User: The target is an ASCH domain-containing protein.

Target sequence: MVAYSFHEQFADAITSGTKSQTVRVYRRRNPRIGEKLQLFTNLRRRTCRKLLVKDTICTLVDEIEIEISSAISAKIASIVINGIPLSKKEIDDFAHADGFKNGPLGWTAVHAMGSFFKRHHGFGTFHGVVIHWRLSEPLEAAE

Starting antibody Fv, with VH and VL each numbered sequentially: VH: EVQLVESGGGLVQPGGSLRLSCAASGFTLGDYQMSWVRQAPGKGPEWVANINSDGSLTHYVDSVKGRFTISRDNAKNSLYLQMNSLRAEDTAVYYCARTSYRERAFAYWGQGTLVTVSS VL: DIQMTQSPSSLSASVGDRVTVTCRASEFIGAYLNWYQQKPGKAPKVLIYAALFLYSGVPSRFSGSGSGTDFTLTISSLQPEDFATYYCQQFNKFPYTFGQGTKLEIK

A model of the two together, with the target as the first chain:
């Protein structure tokens, strides 16, 4: 069982089901497919709270590279998943699936993701994994 | 409704060429990776080639490298396989199949087109 | 290339039986394995992805298990429409590879 902490901005997306993946740095051990995940906000703090009541099950673990440009803005220059680069449309879909949203004045989910990654990881190439999940399904074998 | 329709199969002599097409409808081709998968008579499927969503990266099974070229035209919602220097062992039904980084499976297949390489 | 070996190559069973098909990868693939069903004259149809999870619309009598190199597809109560050939397929790395198949015949 693996626990992940999320910034509060993602809590609604996780509880509504619009976010079912997270980008993380490499660990000694990533979750295995089929392993239970626990999703929290403020893990290891007094305000710690579990985001989903049902068990969440790891469905995929992808390798990812994200290039954050050091130009004028924190721009996502590329996303590569398992060695395959994403198109511009796929990058936008990825940003939404990762819990980023379009905002006012032409602000896009991709801009929000770029800014977030720059703040937490800096400019350049981020190397990590995408952990995917779904809610557990109660499948009972017929007797 | 998602549909994939292959065409361009037929009888060809060894050393010949064919160009297969796959017409996609009910979805935007540019959102997906696409593969060609073939199946020789009485045998299991064999993955042949993959192309990423914008066409910038391709992969091939070793037996077809240098002879086959996968390509796409996202504006026409179409996938292609150019097959050159055909051999008898290339005889198979050729399917186009859709996947994406999210699906991680071949969930949609066409009906297939038969390629026969024979004297 | 990752070789996928299925067993048995063919199998006869009766309606209502529990059947099991196995698949072995020549190297560690984690759980990056799919199962497909193919009926004569038709394209393969995905049943199980990531070794464990039913694809949308697949009956719950199908289940998958395993990780690493050894994988199992189980049909808990065989139905007449389950007469088909079953393939495993690794989705861990290129070239993607399929097993040779298990033909399931109804007695």
């Amino acid at each position: 069982m693996v626990a992940y902490s999320f910034h509060e901005q993602f809590a609604d997306a996780i509880t509504s089901g619009t976010k079912s993946q997270t980008v993380r740095v490499y660990r000694r051990r990533n979750p295995r497919i089929g392993e239970k995940l626990q999703l929290f906000t403020n893990l290891r703090r007094r305000t710690c709270r579990k985001l989903l009541v049902k068990d969440t099950i790891c469905t995929l673990v992808d390798e990812i590279e994200i290039e954050i440009s050091s130009a004028i803005s924190a721009k996502i220059a590329s996303i590569v998943i398992n060695g395959i680069p994403l198109s511009k449309k796929e990058i936008d879909d990825f940003a939404h699936a990762d819990g980023f949203k379009n905002g006012p004045l032409g602000w896009t989910a991709v801009h929000a993701m770029g800014s977030f990654f720059k703040r937490h990881h800096g400019f350049g190439t981020f190397h990590g994994v995408v952990i995917h999940w779904r809610l557990s399904e109660p499948l009972e074998a017929a007797e | 409704e998602v549909q994939l329709v292959e065409s361009g199969g037929g009888l060809v002599q060894p050393g010949g060429s064919l160009r297969l097409s796959c017409a996609a409808s009910g979805f935007t081709l540019g959102d997906y990776q696409m593969s060609w998968v073939r199946q020789a008579p009485g045998k299991g499927p064999e993955w042949v080639a993959n192309i990423n969503s914008d066409g910038s990266l391709t992969h091939y099974v070793d037996s077809v490298k240098g002879r086959f070229t996968i390509s796409r035209d996202n504006a026409k919602n179409s996938l292609y396989l150019q097959m050159n220097s055909l051999r008898a062992e290339d005889t198979a039904v050729y399917y186009c199949a859709r996947t994406s980084y999210r699906e991680r499976a071949f969930a949609y297949w066409g009906q297939g087109t038969l390629v026969t390489v024979s004297s | 290339d990752i070789q996928m070996t299925q067993s048995p190559s063919s199998l006869s069973a009766s309606v209502g039986d529990r059947v099991t098909v196995t698949c072995r990868a020549s190297e560690f693939i984690g759980a990056y394995l799919n199962w497909y069903q193919q009926k004569p004259g038709k394209a393969p149809k995905v049943l199980i992805y990531a070794a464990l999870f039913l694809y949308s619309g697949v009956p719950s009598r199908f289940s998958g298990s395993g990780s690493g190199t050894d994988f199992t597809l189980t049909i808990s109560s065989l139905q007449p429409e389950d007469f088909a050939t079953y393939y495993c397929q690794q989705f861990n790395k290129f070239p993607y590879t399929f097993g040779q198949g298990t033909k399931l015949e109804i007695k």

Advisor: All structures and binding effects here are computed predictions, with no experimental measurements behind them.

User: What does VL Phe94Ile in CDR-L3 do?

Advisor: The mutant is predicted to bind more weakly. VL Phe94 lies against target Ile84, and with isoleucine the complex cannot be modelled reliably. Both side chains are hydrophobic, but the smaller, branched one may cover Ile84 less well than a flat ring.

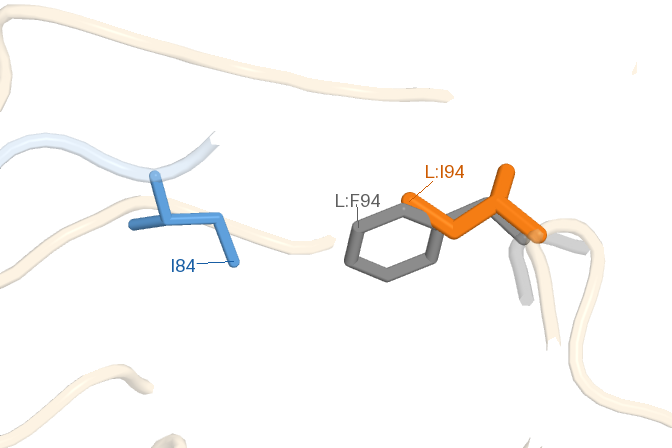
VL Phe94Ile beside target Ile84, with the old side chain gray, the new one orange and target residues blue. Here and below, any dashes link polar atoms that lie close in one sampled model; the text counts only contacts that most of the models share.

User: And VH Asp31Tyr in CDR-H1?

Advisor: This is a predicted loss. The aspartate only grazes target Lys89 and Glu90, and the mutant's placement is uncertain. A small acid may suit the neighboring lysine better than a bulky, neutral ring.

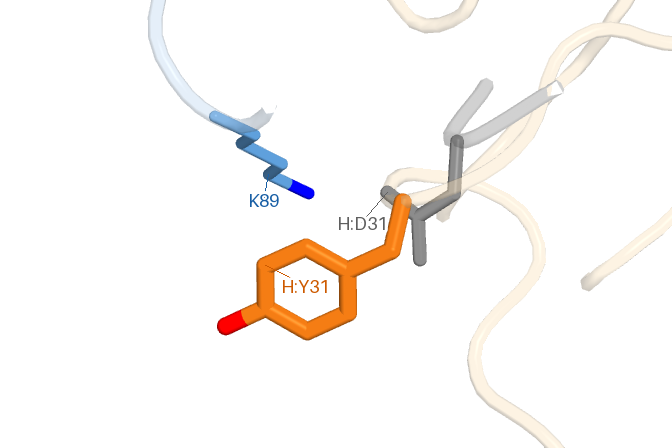
VH Asp31Tyr near target Lys89.

User: What about VH Arg104Glu in CDR-H3 with VL Tyr49Asp in the framework?

Advisor: The pair is predicted to bind far more weakly, with no dependable binding geometry. VH Arg104 rests on target Leu60 and forms a salt bridge with Asp62, while VL Tyr49 has no consistent contact. Glutamate would put acid against acid, though either mutation could contribute.

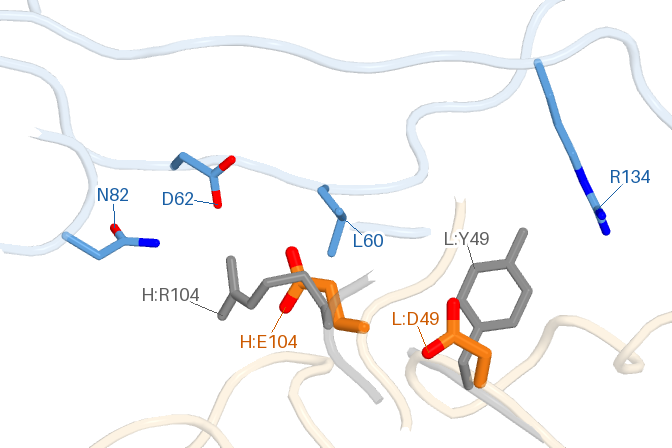
VH Arg104Glu and VL Tyr49Asp, with target Leu60, Asp62, Asn82 and Arg134.

User: How does VH Arg104Tyr fare alone?

Advisor: It gives a large predicted loss and no clear docking position. Tyrosine could in principle cover target Leu60, but it cannot form the salt bridge to Asp62, which suggests that the arginine supplies more than bulk.

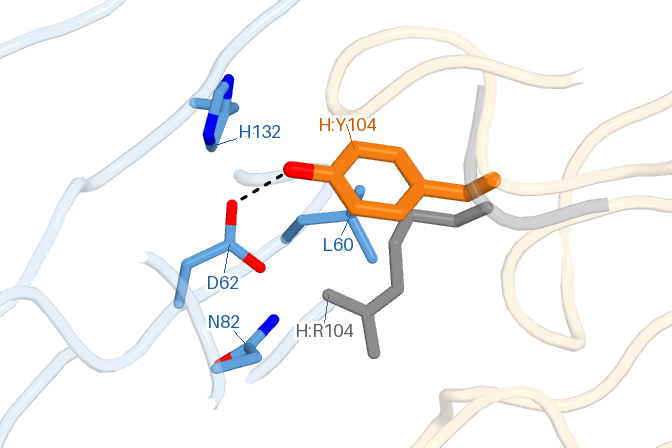
VH Arg104Tyr among target Leu60, Asp62, Asn82 and His132.

User: What happens with VL Tyr55His in CDR-L2?

Advisor: It is predicted to bind more tightly and becomes the working design. Neither side chain touches the target consistently, so the effect is probably indirect. Backbone hydrogen bonds appear between VH Asp31 and target Ser87, and between VH Tyr101 and target Glu90.

Against that, VH Arg102 nears the like charge of target Lys89, VH Ser53 loses its hydrogen bond to Glu90, and VL Tyr32 and Phe53 leave target Leu60 and Arg134, respectively. This mixed exchange does not clearly explain the result.

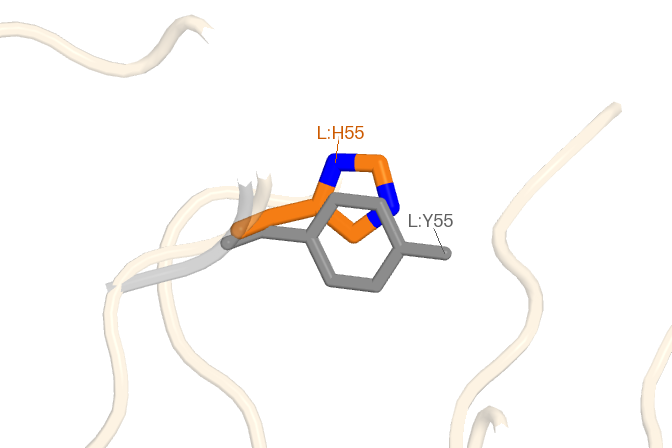
VL Tyr55His, with no target residue near enough to draw.

User: On that design, what do VH Asp31Glu and VH Arg104Lys do?

Advisor: Binding is predicted to be much weaker, and the model finds no reliable arrangement. Both charges are preserved, but the shapes change. Glutamate may fit less well where VH Asp31 now meets target Ser87 and Lys89, and lysine lacks arginine's flat, branched tip for pairing with target Asp62. The two effects cannot be separated.

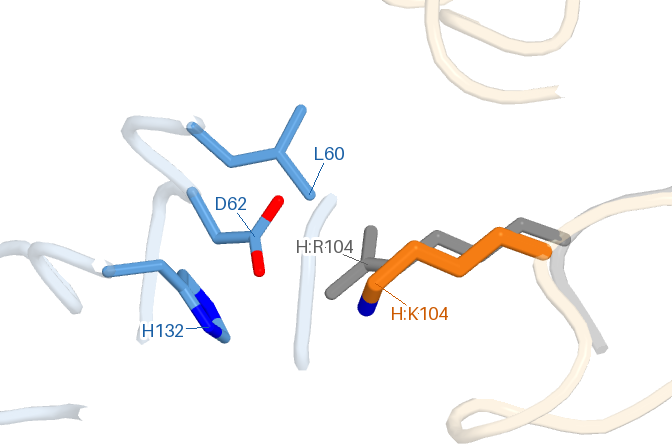
VH Arg104Lys with target Leu60, Asp62 and His132.

User: And VH Gln33Thr in CDR-H1 with VH Ser100Asn in CDR-H3?

Advisor: A large loss is predicted. VH Gln33 leans on target Ile84, and VH Ser100 brushes Glu90. Threonine might fall short or asparagine might crowd its neighbors, but the mutant's structure is too uncertain to tell.

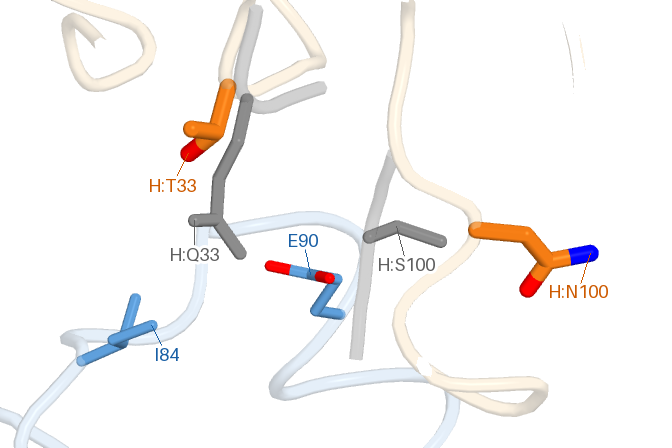
VH Gln33Thr and Ser100Asn near target Ile84 and Glu90.

User: What about VH Gln33Glu with VL Phe94Tyr?

Advisor: This mutant is predicted to bind far more weakly, and its position is unresolved. Both original residues contact target Ile84. Adding a charge and a hydroxyl beside that hydrocarbon side chain could be costly, since polar groups need water or a partner.

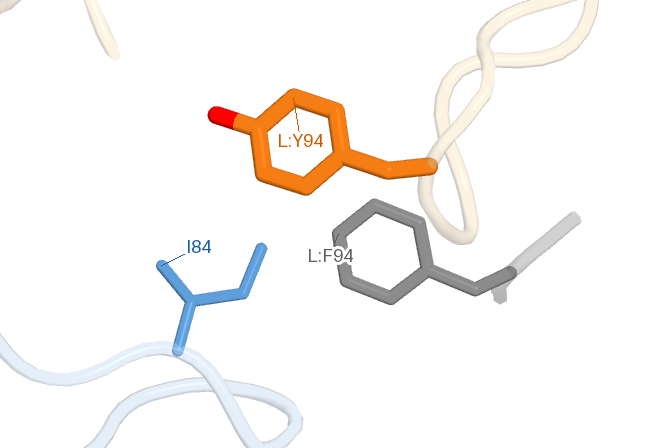
VL Phe94Tyr next to target Ile84.

User: Does VH Arg104Tyr behave differently with VL His55 present?

Advisor: No, it is again a large predicted loss. The working design still has the arginine on target Leu60 and paired with Asp62, and the tyrosine version again cannot be placed with confidence.

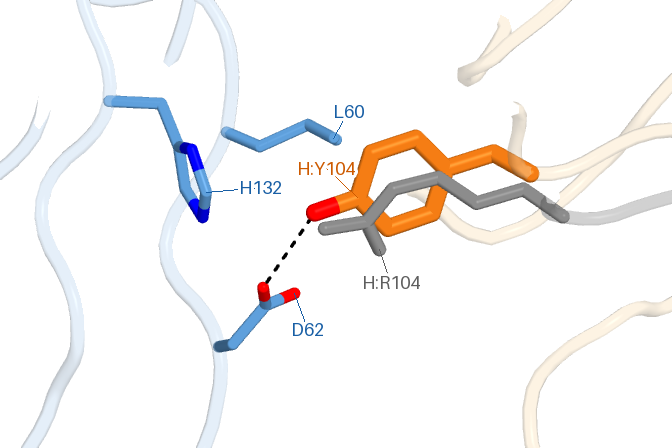
VH Arg104Tyr facing target Leu60, Asp62 and His132.

User: How about VH Gln33Leu with VL Tyr96Arg in CDR-L3?

Advisor: The prediction is weaker binding. Leucine only skims target Ile84, where glutamine sat against it, and the arginine gives up VL Tyr96's faint touch on the same residue. The antibody shifts, bringing VL Tyr32 back to target Leu60, while VH Tyr101 loses its hydrogen bonds with Asp62 and Glu90 and its contact with Leu86. Disturbing that CDR-H3 tyrosine may be the cost, whichever mutation causes it.

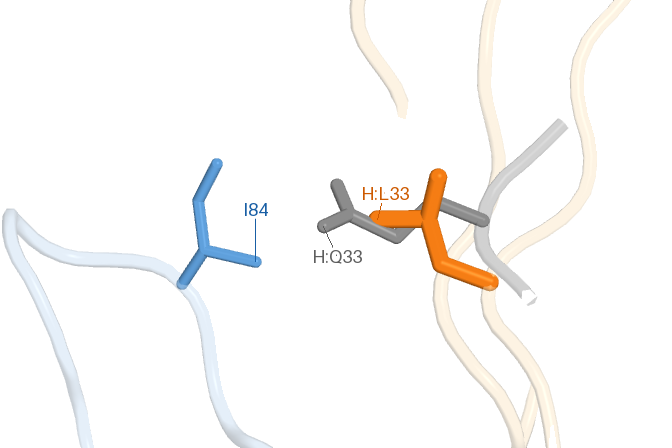
VH Gln33Leu beside target Ile84.

User: What does VL Phe94Tyr do by itself?

Advisor: It is predicted to bind much more weakly, with no trustworthy model of the complex. One added hydroxyl is enough, so the earlier double mutant says little about VH Gln33Glu. Taken with the isoleucine result, this suggests that the contact with target Ile84 prefers a ring without a polar tip.

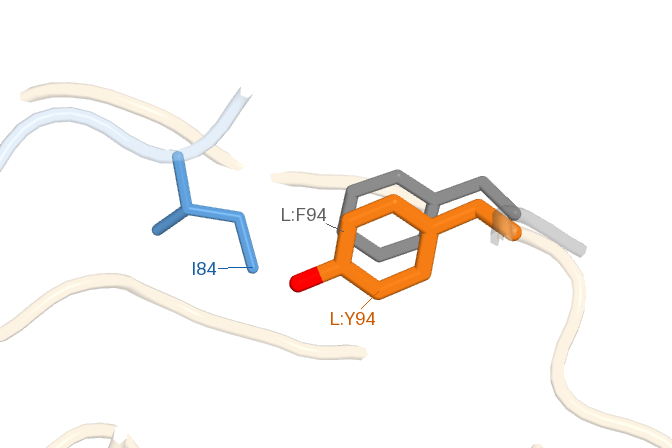
VL Phe94Tyr and target Ile84.

User: And VH Gln33Tyr combined with VH Arg104Tyr?

Advisor: The result is a large predicted loss. The original residues meet target Ile84, Leu60 and Asp62, and what the tyrosines touch is unclear. Arg104Tyr does comparable damage alone, so we learn only that Gln33Tyr does not rescue it.

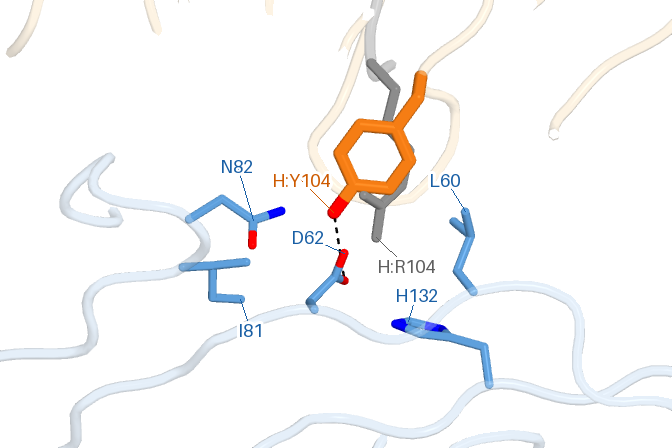
VH Arg104Tyr with target Leu60, Asp62, Ile81, Asn82 and His132.

User: What about VL Gly30Asn in CDR-L1?

Advisor: Predicted binding weakens. Neither residue holds a target contact, yet the antibody moves. VL Tyr32 and Phe53 regain target Leu60 and Arg134, and VH Arg102 leaves Lys89, but the backbone hydrogen bonds involving VH Asp31 and Tyr101 disappear. Glycine may allow a loop shape that asparagine disturbs.

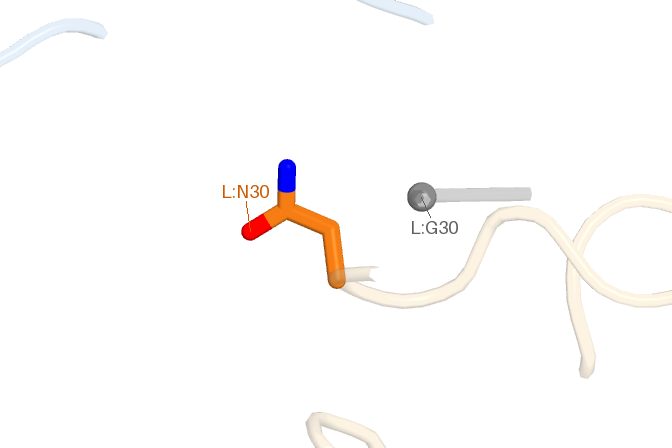
VL Gly30Asn, with no target residue within drawing range.

User: How does VL Phe53Thr in CDR-L2 fare?

Advisor: It is a predicted gain, and it joins VL His55 in the working design. The phenylalanine lay on target Thr59, whereas threonine makes no lasting contact. Meanwhile VL Tyr32 returns to target Leu60, and VH Arg102 moves away from Lys89. Removing the ring may let the antibody settle with less repulsion while keeping those backbone hydrogen bonds.

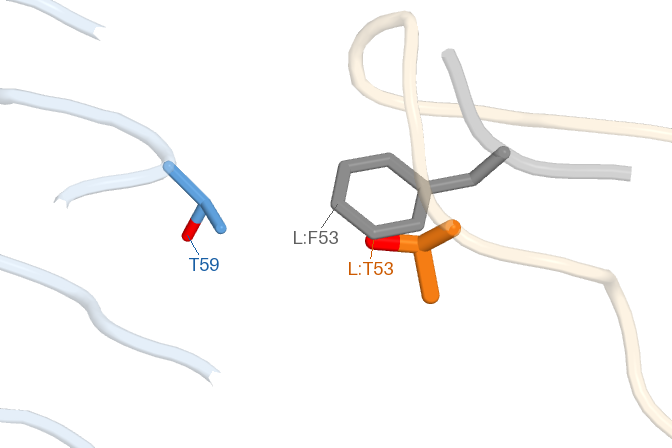
VL Phe53Thr near target Thr59.

User: What do VH Asn52Ile and VH Ser53Phe do in CDR-H2?

Advisor: Together they are predicted to bind more tightly, and both are carried forward. The asparagine and serine only glanced off target Pro85 and Ser87. Now isoleucine sits on Pro85, and phenylalanine spreads across Pro85, Leu86 and Ser87. Larger nonpolar side chains plausibly bury more of this largely hydrophobic loop, though neither can take sole credit.

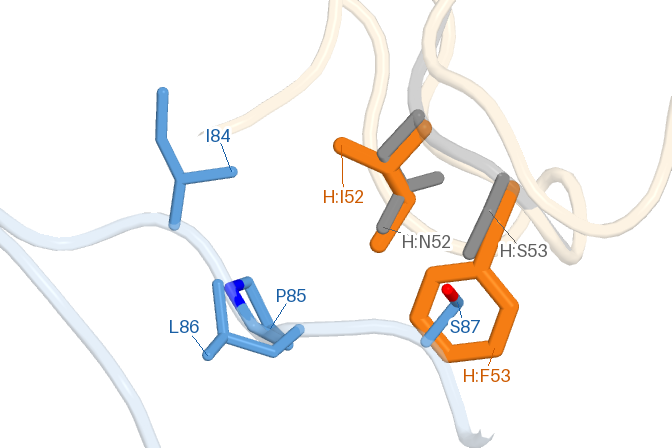
VH Asn52Ile and Ser53Phe along target Ile84, Pro85, Leu86 and Ser87.

User: And VL Tyr32Phe in CDR-L1?

Advisor: Predicted binding is about the same, so the working design keeps tyrosine. Phenylalanine retains the contact with target Leu60 but drops the hydrogen bonds to Asp62, Asn82 and the Val61 backbone. Those bonds may do little more than repay the cost of taking the hydroxyl out of water.

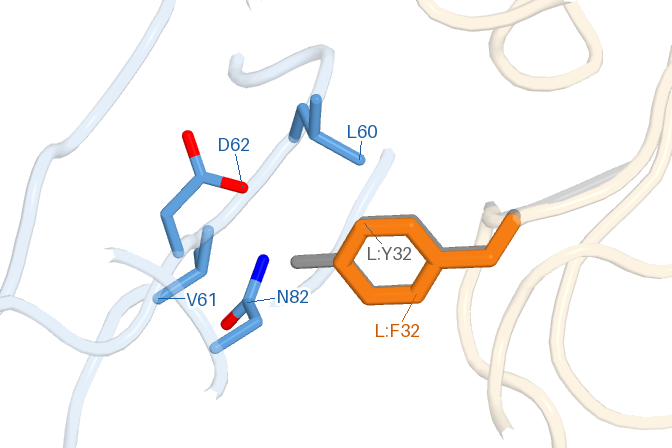
VL Tyr32Phe with target Leu60, Val61, Asp62 and Asn82.

User: What about VH Ile52Glu?

Advisor: This one is predicted to bind more weakly, and isoleucine stays. Glutamate still rests on target Pro85, so the difference probably lies in chemistry: a proline ring offers nothing to offset a partly buried charge.

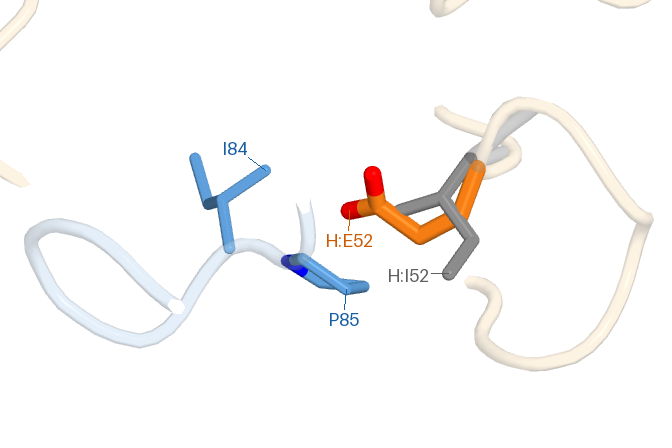
VH Ile52Glu beside target Ile84 and Pro85.

User: Which design is best overall?

Advisor: The one carrying VH Asn52Ile and Ser53Phe with VL Phe53Thr and Tyr55His. It is predicted to bind far more tightly than the starting antibody, and its interface is modelled with confidence.

Final sequence: VH: EVQLVESGGGLVQPGGSLRLSCAASGFTLGDYQMSWVRQAPGKGPEWVANIIFDGSLTHYVDSVKGRFTISRDNAKNSLYLQMNSLRAEDTAVYYCARTSYRERAFAYWGQGTLVTVSS VL: DIQMTQSPSSLSASVGDRVTVTCRASEFIGAYLNWYQQKPGKAPKVLIYAALTLHSGVPSRFSGSGSGTDFTLTISSLQPEDFATYYCQQFNKFPYTFGQGTKLEIK

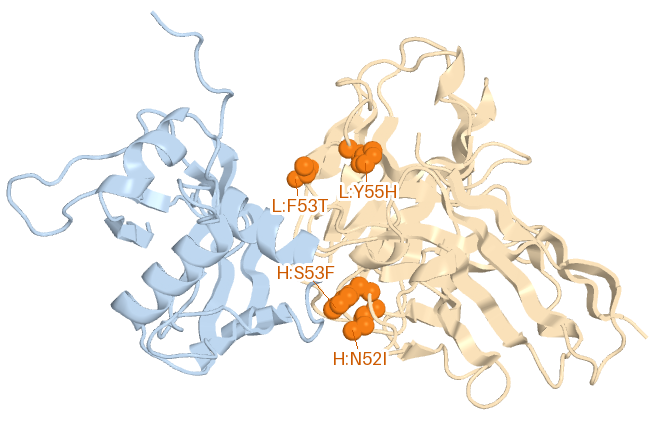
The final complex, with the target pale blue, the antibody pale orange and side chains that differ from the start as orange spheres.

User: What does this target want from a binder?

Advisor: The predictions favor arginine at VH 104, lying on target Leu60 and bonding to Asp62 and His132. Nearby, VH Tyr101 contacts target Ile81, Leu86 and Phe94 and hydrogen-bonds with Asp62, His132 and Glu90, while VH Arg102 forms a salt bridge with Asp93. These two are never mutated, so their importance is inferred from contacts.

Along the target's loop from Ile84 to Ser87, nonpolar side chains are favored: phenylalanine at VL 94, and isoleucine with phenylalanine at VH 52 and 53. Aspartate suits VH 31 beside target Lys89, and either tyrosine or phenylalanine serves at VL 32 against Leu60. Away from direct contact, the predictions prefer VL Gly30, Thr53 and His55.

They argue against replacing VH Arg104, putting tyrosine at VH 31, tyrosine or isoleucine at VL 94, or an acid against target Pro85. VH Gln33 is best left in place, with the caveat that it is only ever changed alongside another residue.